Interviewer: The target is molybdenum cofactor guanylyltransferase from an unclassified Sphingomonas, possibly a single domain of it: MTRPPRILGAVLAGGASRRFGSDKALVPLNGAPMLDHIVTVLACQVEEVAICGRSWGEFRALPDSTAERIGPLAGLEAALRYAAANGFDGVLTAPVDVVPLPDDLPERLAGSQPKVFEQQWLIGWWPAALHAALTAFLATGDRRWRVWIDRCGATRVAEPRPLHNINTRTDWTAAHAA

The starting minibinder is: EEEEEEKEEIYIAIQRIKRAIKEFMQFLLKFANDDDDGDDDVKKIVYDVLRKLAEIIYRLDKFYEELQ

Modelled complex:
């Protein structure tokens, strides 16, 4: 307990990254795909970065186990199982569409208890020991992130500043041109 | 015996390199996010370098994992 935690950074890049036929992960920001912005900021603050629900570059891909386990909790389950099997203390999750991602997430969220941001619920810390509880939760057929937060007792933490979602290429183009 | 010491030396060297890469990435992120220059072509190059640096960190981890 006296050493820094070994953190798996998990980018939730599955079906939730799509909107109106566009892939949010590919939306350019300053000339780079949005997913690269998330991955590079996360890579600075975690032991390993994994991509849930798709392949991206040479990073470790964590596919969903089945089509029935769709959505961000399926990504979290895959990340927690990998973390538990590979000696990580927990998983730090991030979505593809919150840019810039904070660079001090372990300091704000990591610990013995699960934690999520109050407004950005997909940004959270999940101790590796939660993998079995999440598998059991998903086996009930429920896949709602909000229900999981309440079931596992995650603490809600205030964001360090307002964090904004980039939802469409039009939003990105307007913000970038300003 | 000698293999254990050699693996530890490799691990320490990898951690030093990873730390230096992360520090450089943090510098580049600040550089790219500052709007002083306003040069989109430079920012594109910087983000390409950032992605490659993040992939190198992953490759170093894979290399050490394969030695186990």
């Amino acid at each position: 307990m006296t050493r820094p935690p070994r953190i798996l950074g998990a980018v939730l890049a599955g079906g939730a990254s799509r909107r109106f036929g566009s892939d949010k992960a590919l939306v350019p920001l300053n000339g780079a795909p949005m997913l690269d912005h998330i991955v590079t900021v996360l890579a600075c603050q975690v032991e390993e970065v994994a991509i849930c629900g798709r392949s991206w570059g040479e990073f470790r891909a964590l596919p969903d186990s089945t089509a029935e386990r769709i959505g961000p909790l399926a990504g979290l389950e895959a990340a927690l199982r990998y973390a538990a099997a590979n000696g990580f203390d927990g998983v730090l999750t991030a979505p593809v569409d919150v840019v810039p991602l904070p660079d001090d997430l372990p300091e704000r969220l990591a610990g013995s208890q699960p934690k999520v941001f109050e407004q950005q619920w997909l940004i959270g810390w999940w101790p590796a020991a939660l993998h079995a509880a999440l598998t059991a939760f998903l086996a009930t057929g429920d896949r709602r992130w909000r229900v999981w937060i309440d079931r596992c007792g995650a603490t809600r933490v205030a964001e360090p500043r307002p964090l904004h979602n980039i939802n469409t290429r039009t939003d990105w183009t307007a913000a970038h041109a300003a | 015996e000698e293999e254990e010491e050699e693996k530890e030396e490799i691990y320490i060297a990898i951690q030093r390199i990873k730390r230096a890469i992360k520090e450089f990435m943090q510098f580049l992120l600040k550089f790219a996010n500052d709007d002083d220059d306003g040069d989109d072509d430079v920012k594109k190059i910087v983000y390409d370098v950032l992605r490659k640096l993040a992939e190198i960190i992953y490759r170093l981890d894979k290399f050490y994992e394969e030695l186990q």

Designer: All structures and binding outcomes here are computed predictions, with no assay behind them.

Interviewer: The first design is V42I, in the binder's second helix, where valine makes no lasting target contact. What happens?

Designer: Predicted binding is essentially unchanged. Isoleucine makes no lasting contact either, so the starting sequence remains our template, the best design so far.

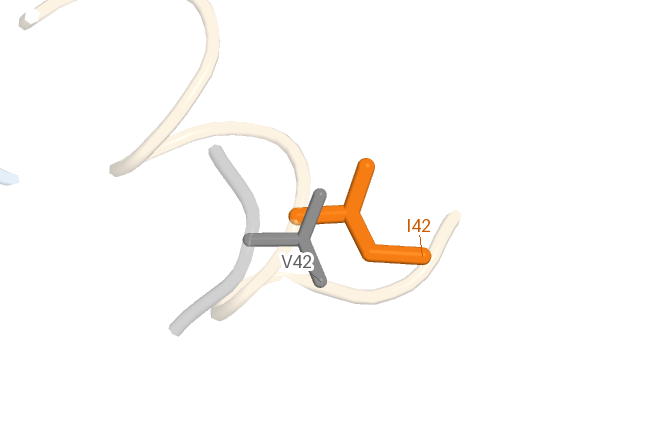
V42I, with no target residue near enough to draw; close-ups show old side chains in gray, new ones in orange and target residues in blue. Each close-up shows one of several predicted models, with close polar atoms joined by dashes; the text counts only contacts that most of the models share.

Interviewer: What about R51E, in the same helix? The arginine forms a salt bridge with target D36.

Designer: Predicted affinity decreases sharply, and the binder has no reliable placement. Putting one acid beside another probably turns attraction into repulsion.

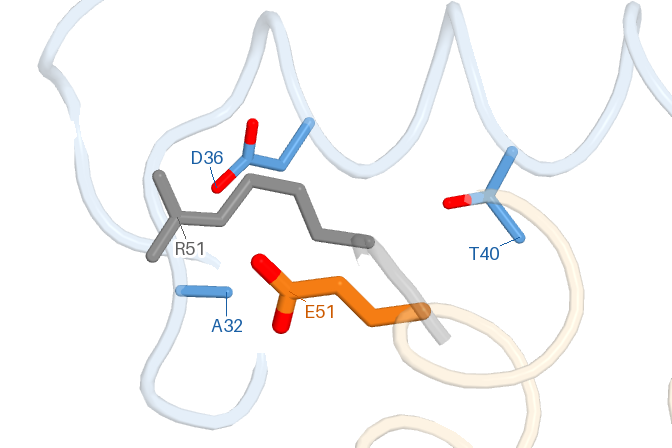
R51E with target A32, D36 and T40.

Interviewer: In the first helix, L29 rests against target V41. How does L29R fare?

Designer: It is predicted to weaken binding. Arginine still reaches V41, and binder K43 gains a hydrogen bond to target N30, but a long charged side chain may suit this nonpolar neighbour poorly.

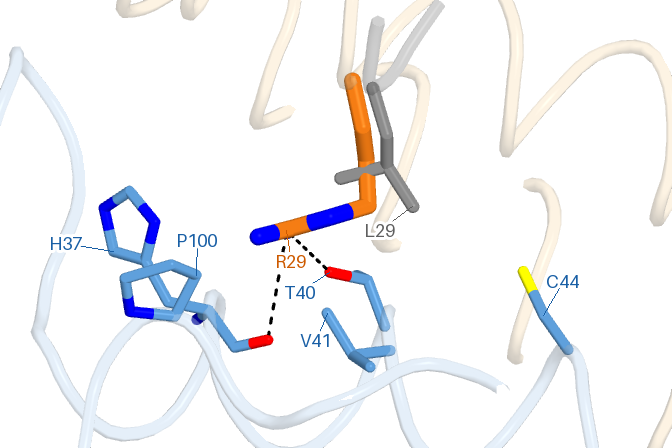
L29R with target H37, T40, V41, C44 and P100.

Interviewer: And Y47H+R51L? Y47 lies against target N30, A32 and H37, while R51 pairs with D36.

Designer: The pair is predicted to be tolerated, without displacing the template. Histidine keeps N30 and H37, and leucine touches target D36, T40 and F59. That extra packing may offset the lost salt bridge.

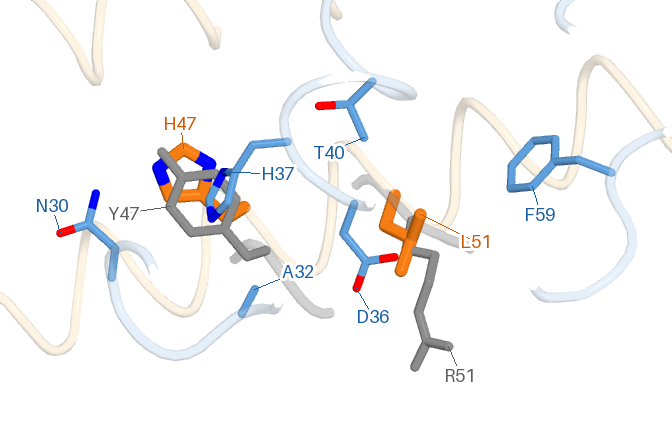
Y47H+R51L with target N30, A32, D36, H37, T40 and F59.

Interviewer: A20K+D40E changes a residue in each helix, neither in steady contact with the target. What follows?

Designer: The modelled interface is about as good as before. K20 stays out of contact, and E40 forms a salt bridge with target R169 to no evident benefit. Neither is kept.

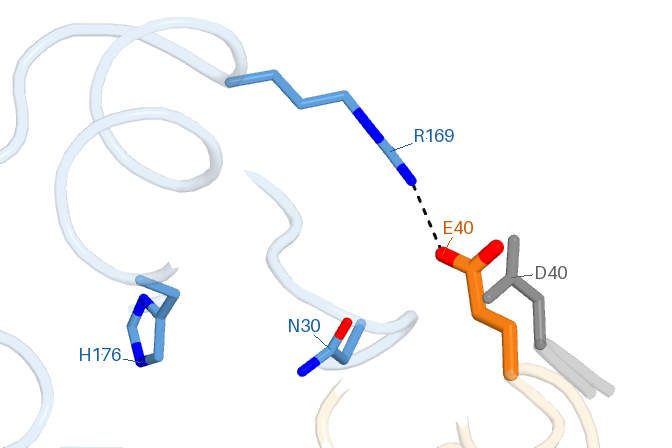
D40E with target N30, R169 and H176.

Interviewer: What of K44L+Y47L? Binder K44 touches target G31, beside the tyrosine's patch of N30, A32 and H37.

Designer: Predicted binding is reduced, and the complex is too uncertain to read contacts from. Losing the ring at 47 may matter, but either substitution could be responsible.

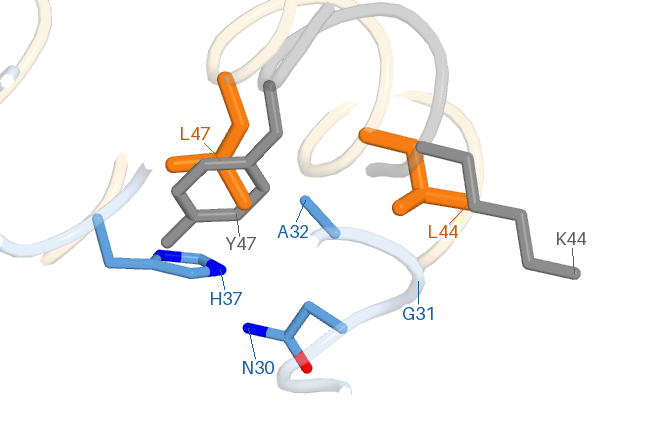
K44L+Y47L with target N30, G31, A32 and H37.

Interviewer: Take K43I+Y58Q. In the second helix, K43 meets target N30, and Y58 lies across target E58, F59 and R60.

Designer: Predicted affinity holds level, so the template stays. Isoleucine keeps N30, although binder Y47 loses it. Glutamine touches F59 and hydrogen-bonds to the backbone of target V49. Gains and losses may cancel.

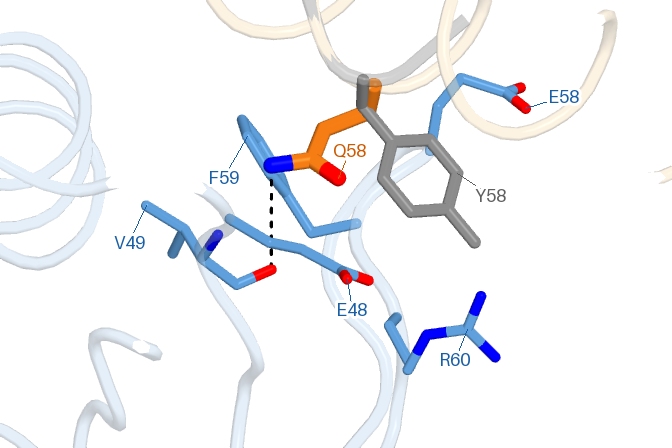
Y58Q with target E48, V49, E58, F59 and R60.

Interviewer: How about M25L+Y47E? M25, in the first helix, sits against target T40 and C44, and Y47 covers N30, A32 and H37.

Designer: This is predicted to be severely damaging, leaving no dependable binding arrangement. Branched leucine may fit less well than flexible methionine, or glutamate may be a poor replacement for the ring. The design cannot separate them.

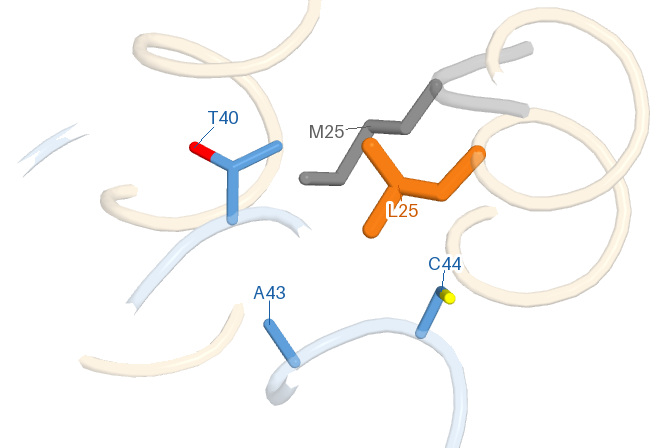
M25L with target T40, A43 and C44.

Interviewer: Binder A54, in the second helix, touches target F59. What does A54F do?

Designer: The modelled interface deteriorates drastically, with no trustworthy position for the binder. The surfaces probably meet too closely here to admit another ring.

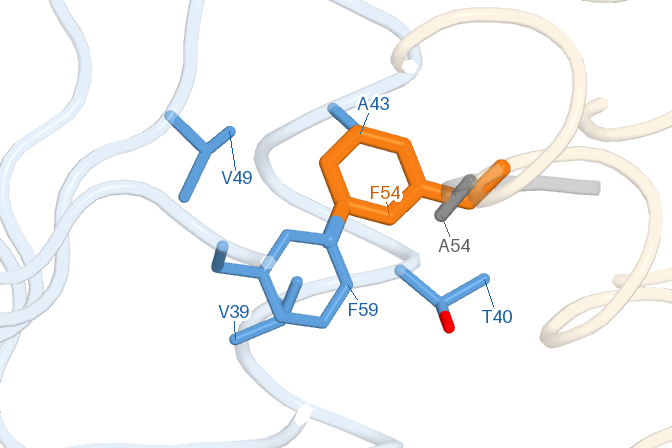
A54F with target V39, T40, A43, V49 and F59.

Interviewer: Further along that helix, D61 lies near target E47, another acid. And D61N?

Designer: Predicted affinity increases, and this becomes the template. Asparagine hydrogen-bonds to the backbone of E47. It probably relieves repulsion while keeping nearly the same size and shape.

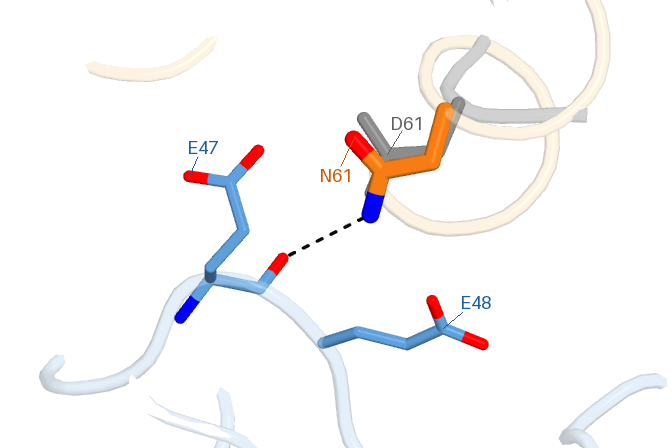
D61N with target E47 and E48.

Interviewer: Consider R59K+E65L. Binder R59 forms a salt bridge with target E58, while E65 forms one with target R60 and sits near target E48.

Designer: Together they are predicted to weaken binding. Lysine preserves its bridge, whereas leucine loses steady contact. That points toward E65L, though neither is tested alone.

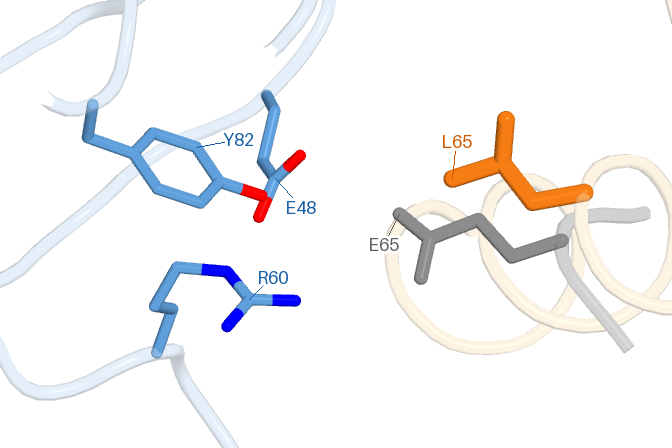
E65L with target E48, R60 and Y82.

Interviewer: What about K22T, in the first helix? The lysine leans on target C44 and hydrogen-bonds to the backbone of V46.

Designer: Predicted binding is reduced. Threonine retains C44 but loses the hydrogen bond, presumably because it is too short.

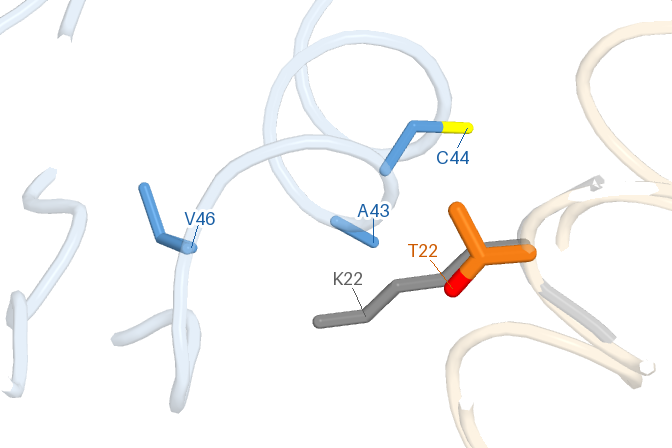
K22T with target A43, C44 and V46.

Interviewer: And M25S, replacing the methionine against target T40 and C44?

Designer: Predicted affinity decreases steeply. Serine only grazes C44 and loses T40, probably leaving a gap where methionine supplies nonpolar bulk.

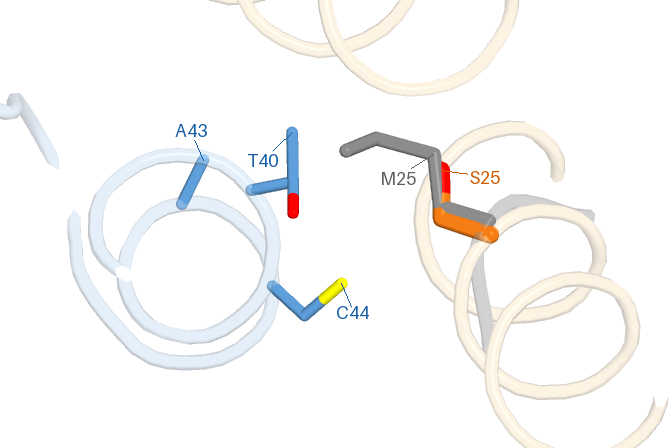
M25S with target T40, A43 and C44.

Interviewer: In Y47S+N61R, the tyrosine touches target N30, A32 and H37, and the asparagine bonds to the E47 backbone. What results?

Designer: The modelled interface deteriorates. Serine scarcely reaches the tyrosine's partners. Arginine forms salt bridges with target E47 and E48, but also approaches target R6 and R60. Lost packing, repulsion or both could outweigh those bridges.

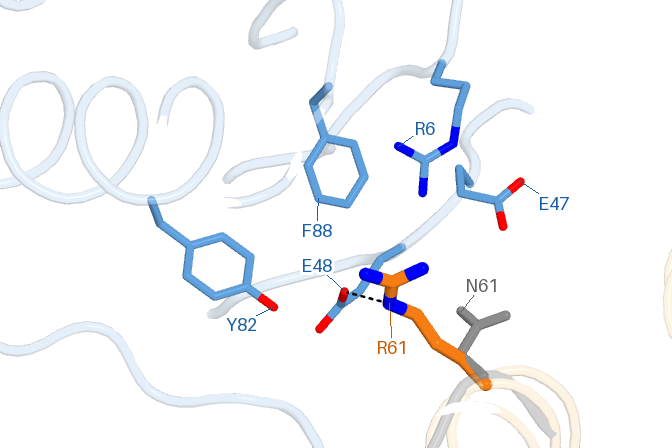
N61R with target R6, E47, E48, Y82 and F88.

Interviewer: Binder D36 lies in the loop between the helices, without steady target contact. How does D36G do?

Designer: It is predicted to be tolerated, with no clear gain, and is not kept. Glycine makes no steady contact either.

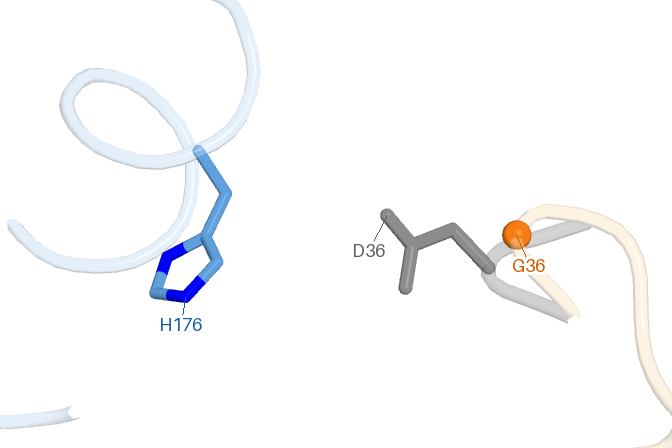
D36G with target H176.

Interviewer: What about Q26R+L29H, in the first helix? Q26 touches target C44, and L29 touches V41.

Designer: The pair is predicted to strengthen binding and joins D61N in the template. Arginine keeps C44, hydrogen-bonds to the backbones of C44 and target D103, and forms a salt bridge with D103. Histidine touches both T40 and V41, perhaps fitting more compactly than arginine does there. Either substitution, or both, could supply the gain.

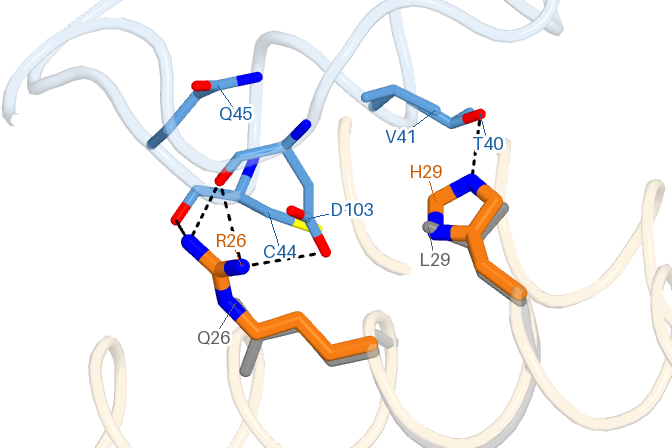
Q26R+L29H with target T40, V41, C44, Q45 and D103.

Interviewer: And Y58Q alone? In this template, the tyrosine rests against target E48, E58 and R60.

Designer: Predicted binding is improved, so it is kept. Glutamine hydrogen-bonds to E48 and nestles against E48 and F59, while binder R59 gains packing with target E58. A flexible amide may suit this charged patch better than a ring. The earlier neutral result involves K43I and a different template, and either could explain the difference.

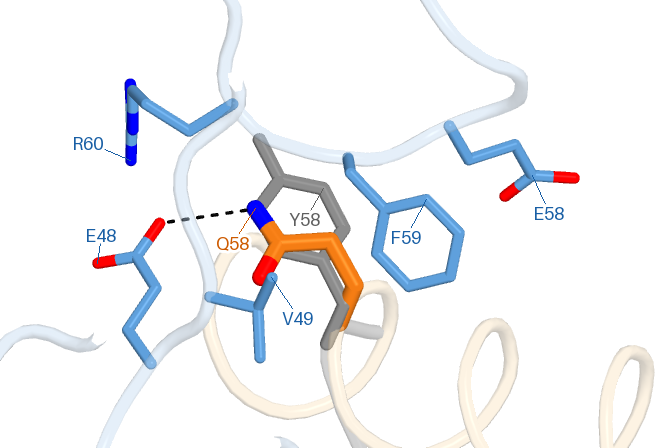
Y58Q with target E48, V49, E58, F59 and R60.

Interviewer: Which design is best overall?

Designer: The one carrying Q26R+L29H+Y58Q+D61N, with a confidently modelled interface and predicted binding far better than the start. In this complex, H29 also hydrogen-bonds to the backbone of target T40, while R26 keeps its hold on C44 but no longer contacts D103.

Its sequence is: EEEEEEKEEIYIAIQRIKRAIKEFMRFLHKFANDDDDGDDDVKKIVYDVLRKLAEIIQRLNKFYEELQ

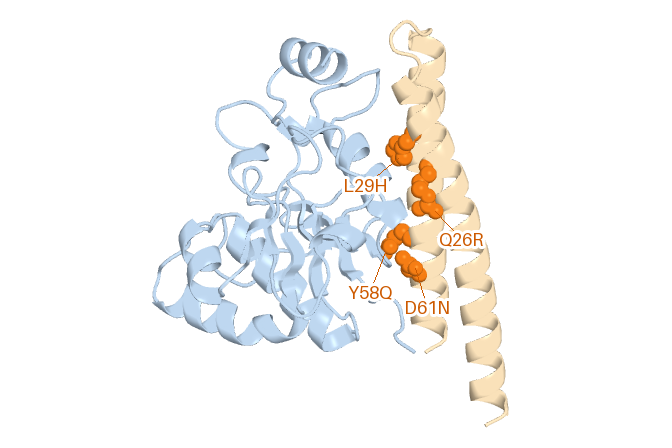
The final complex, with the target pale blue, the binder pale orange and side chains that differ from the start as orange spheres.

Interviewer: What does this target want from a binder?

Designer: In the binder's first helix, the predictions favor methionine's nonpolar bulk at 25, against target T40 and C44, and a long hydrogen-bond donor such as lysine at 22, reaching the V46 backbone. Arginine at 26 and histidine at 29 are favored as a pair.

In the second helix, they favor a small residue at 54, facing target F59, and neutral amides at 58 and 61, beside target E48 and E47. Position 51 takes arginine opposite target D36, or leucine in the company of H47. A ring at 47 and glutamate at 65, paired with target R60, look worth keeping, though that evidence comes from combined substitutions.

The predictions argue against acids facing target acids at 51 and 61, bulk at 54, short polar side chains at 22 and 25, and arginine at 29.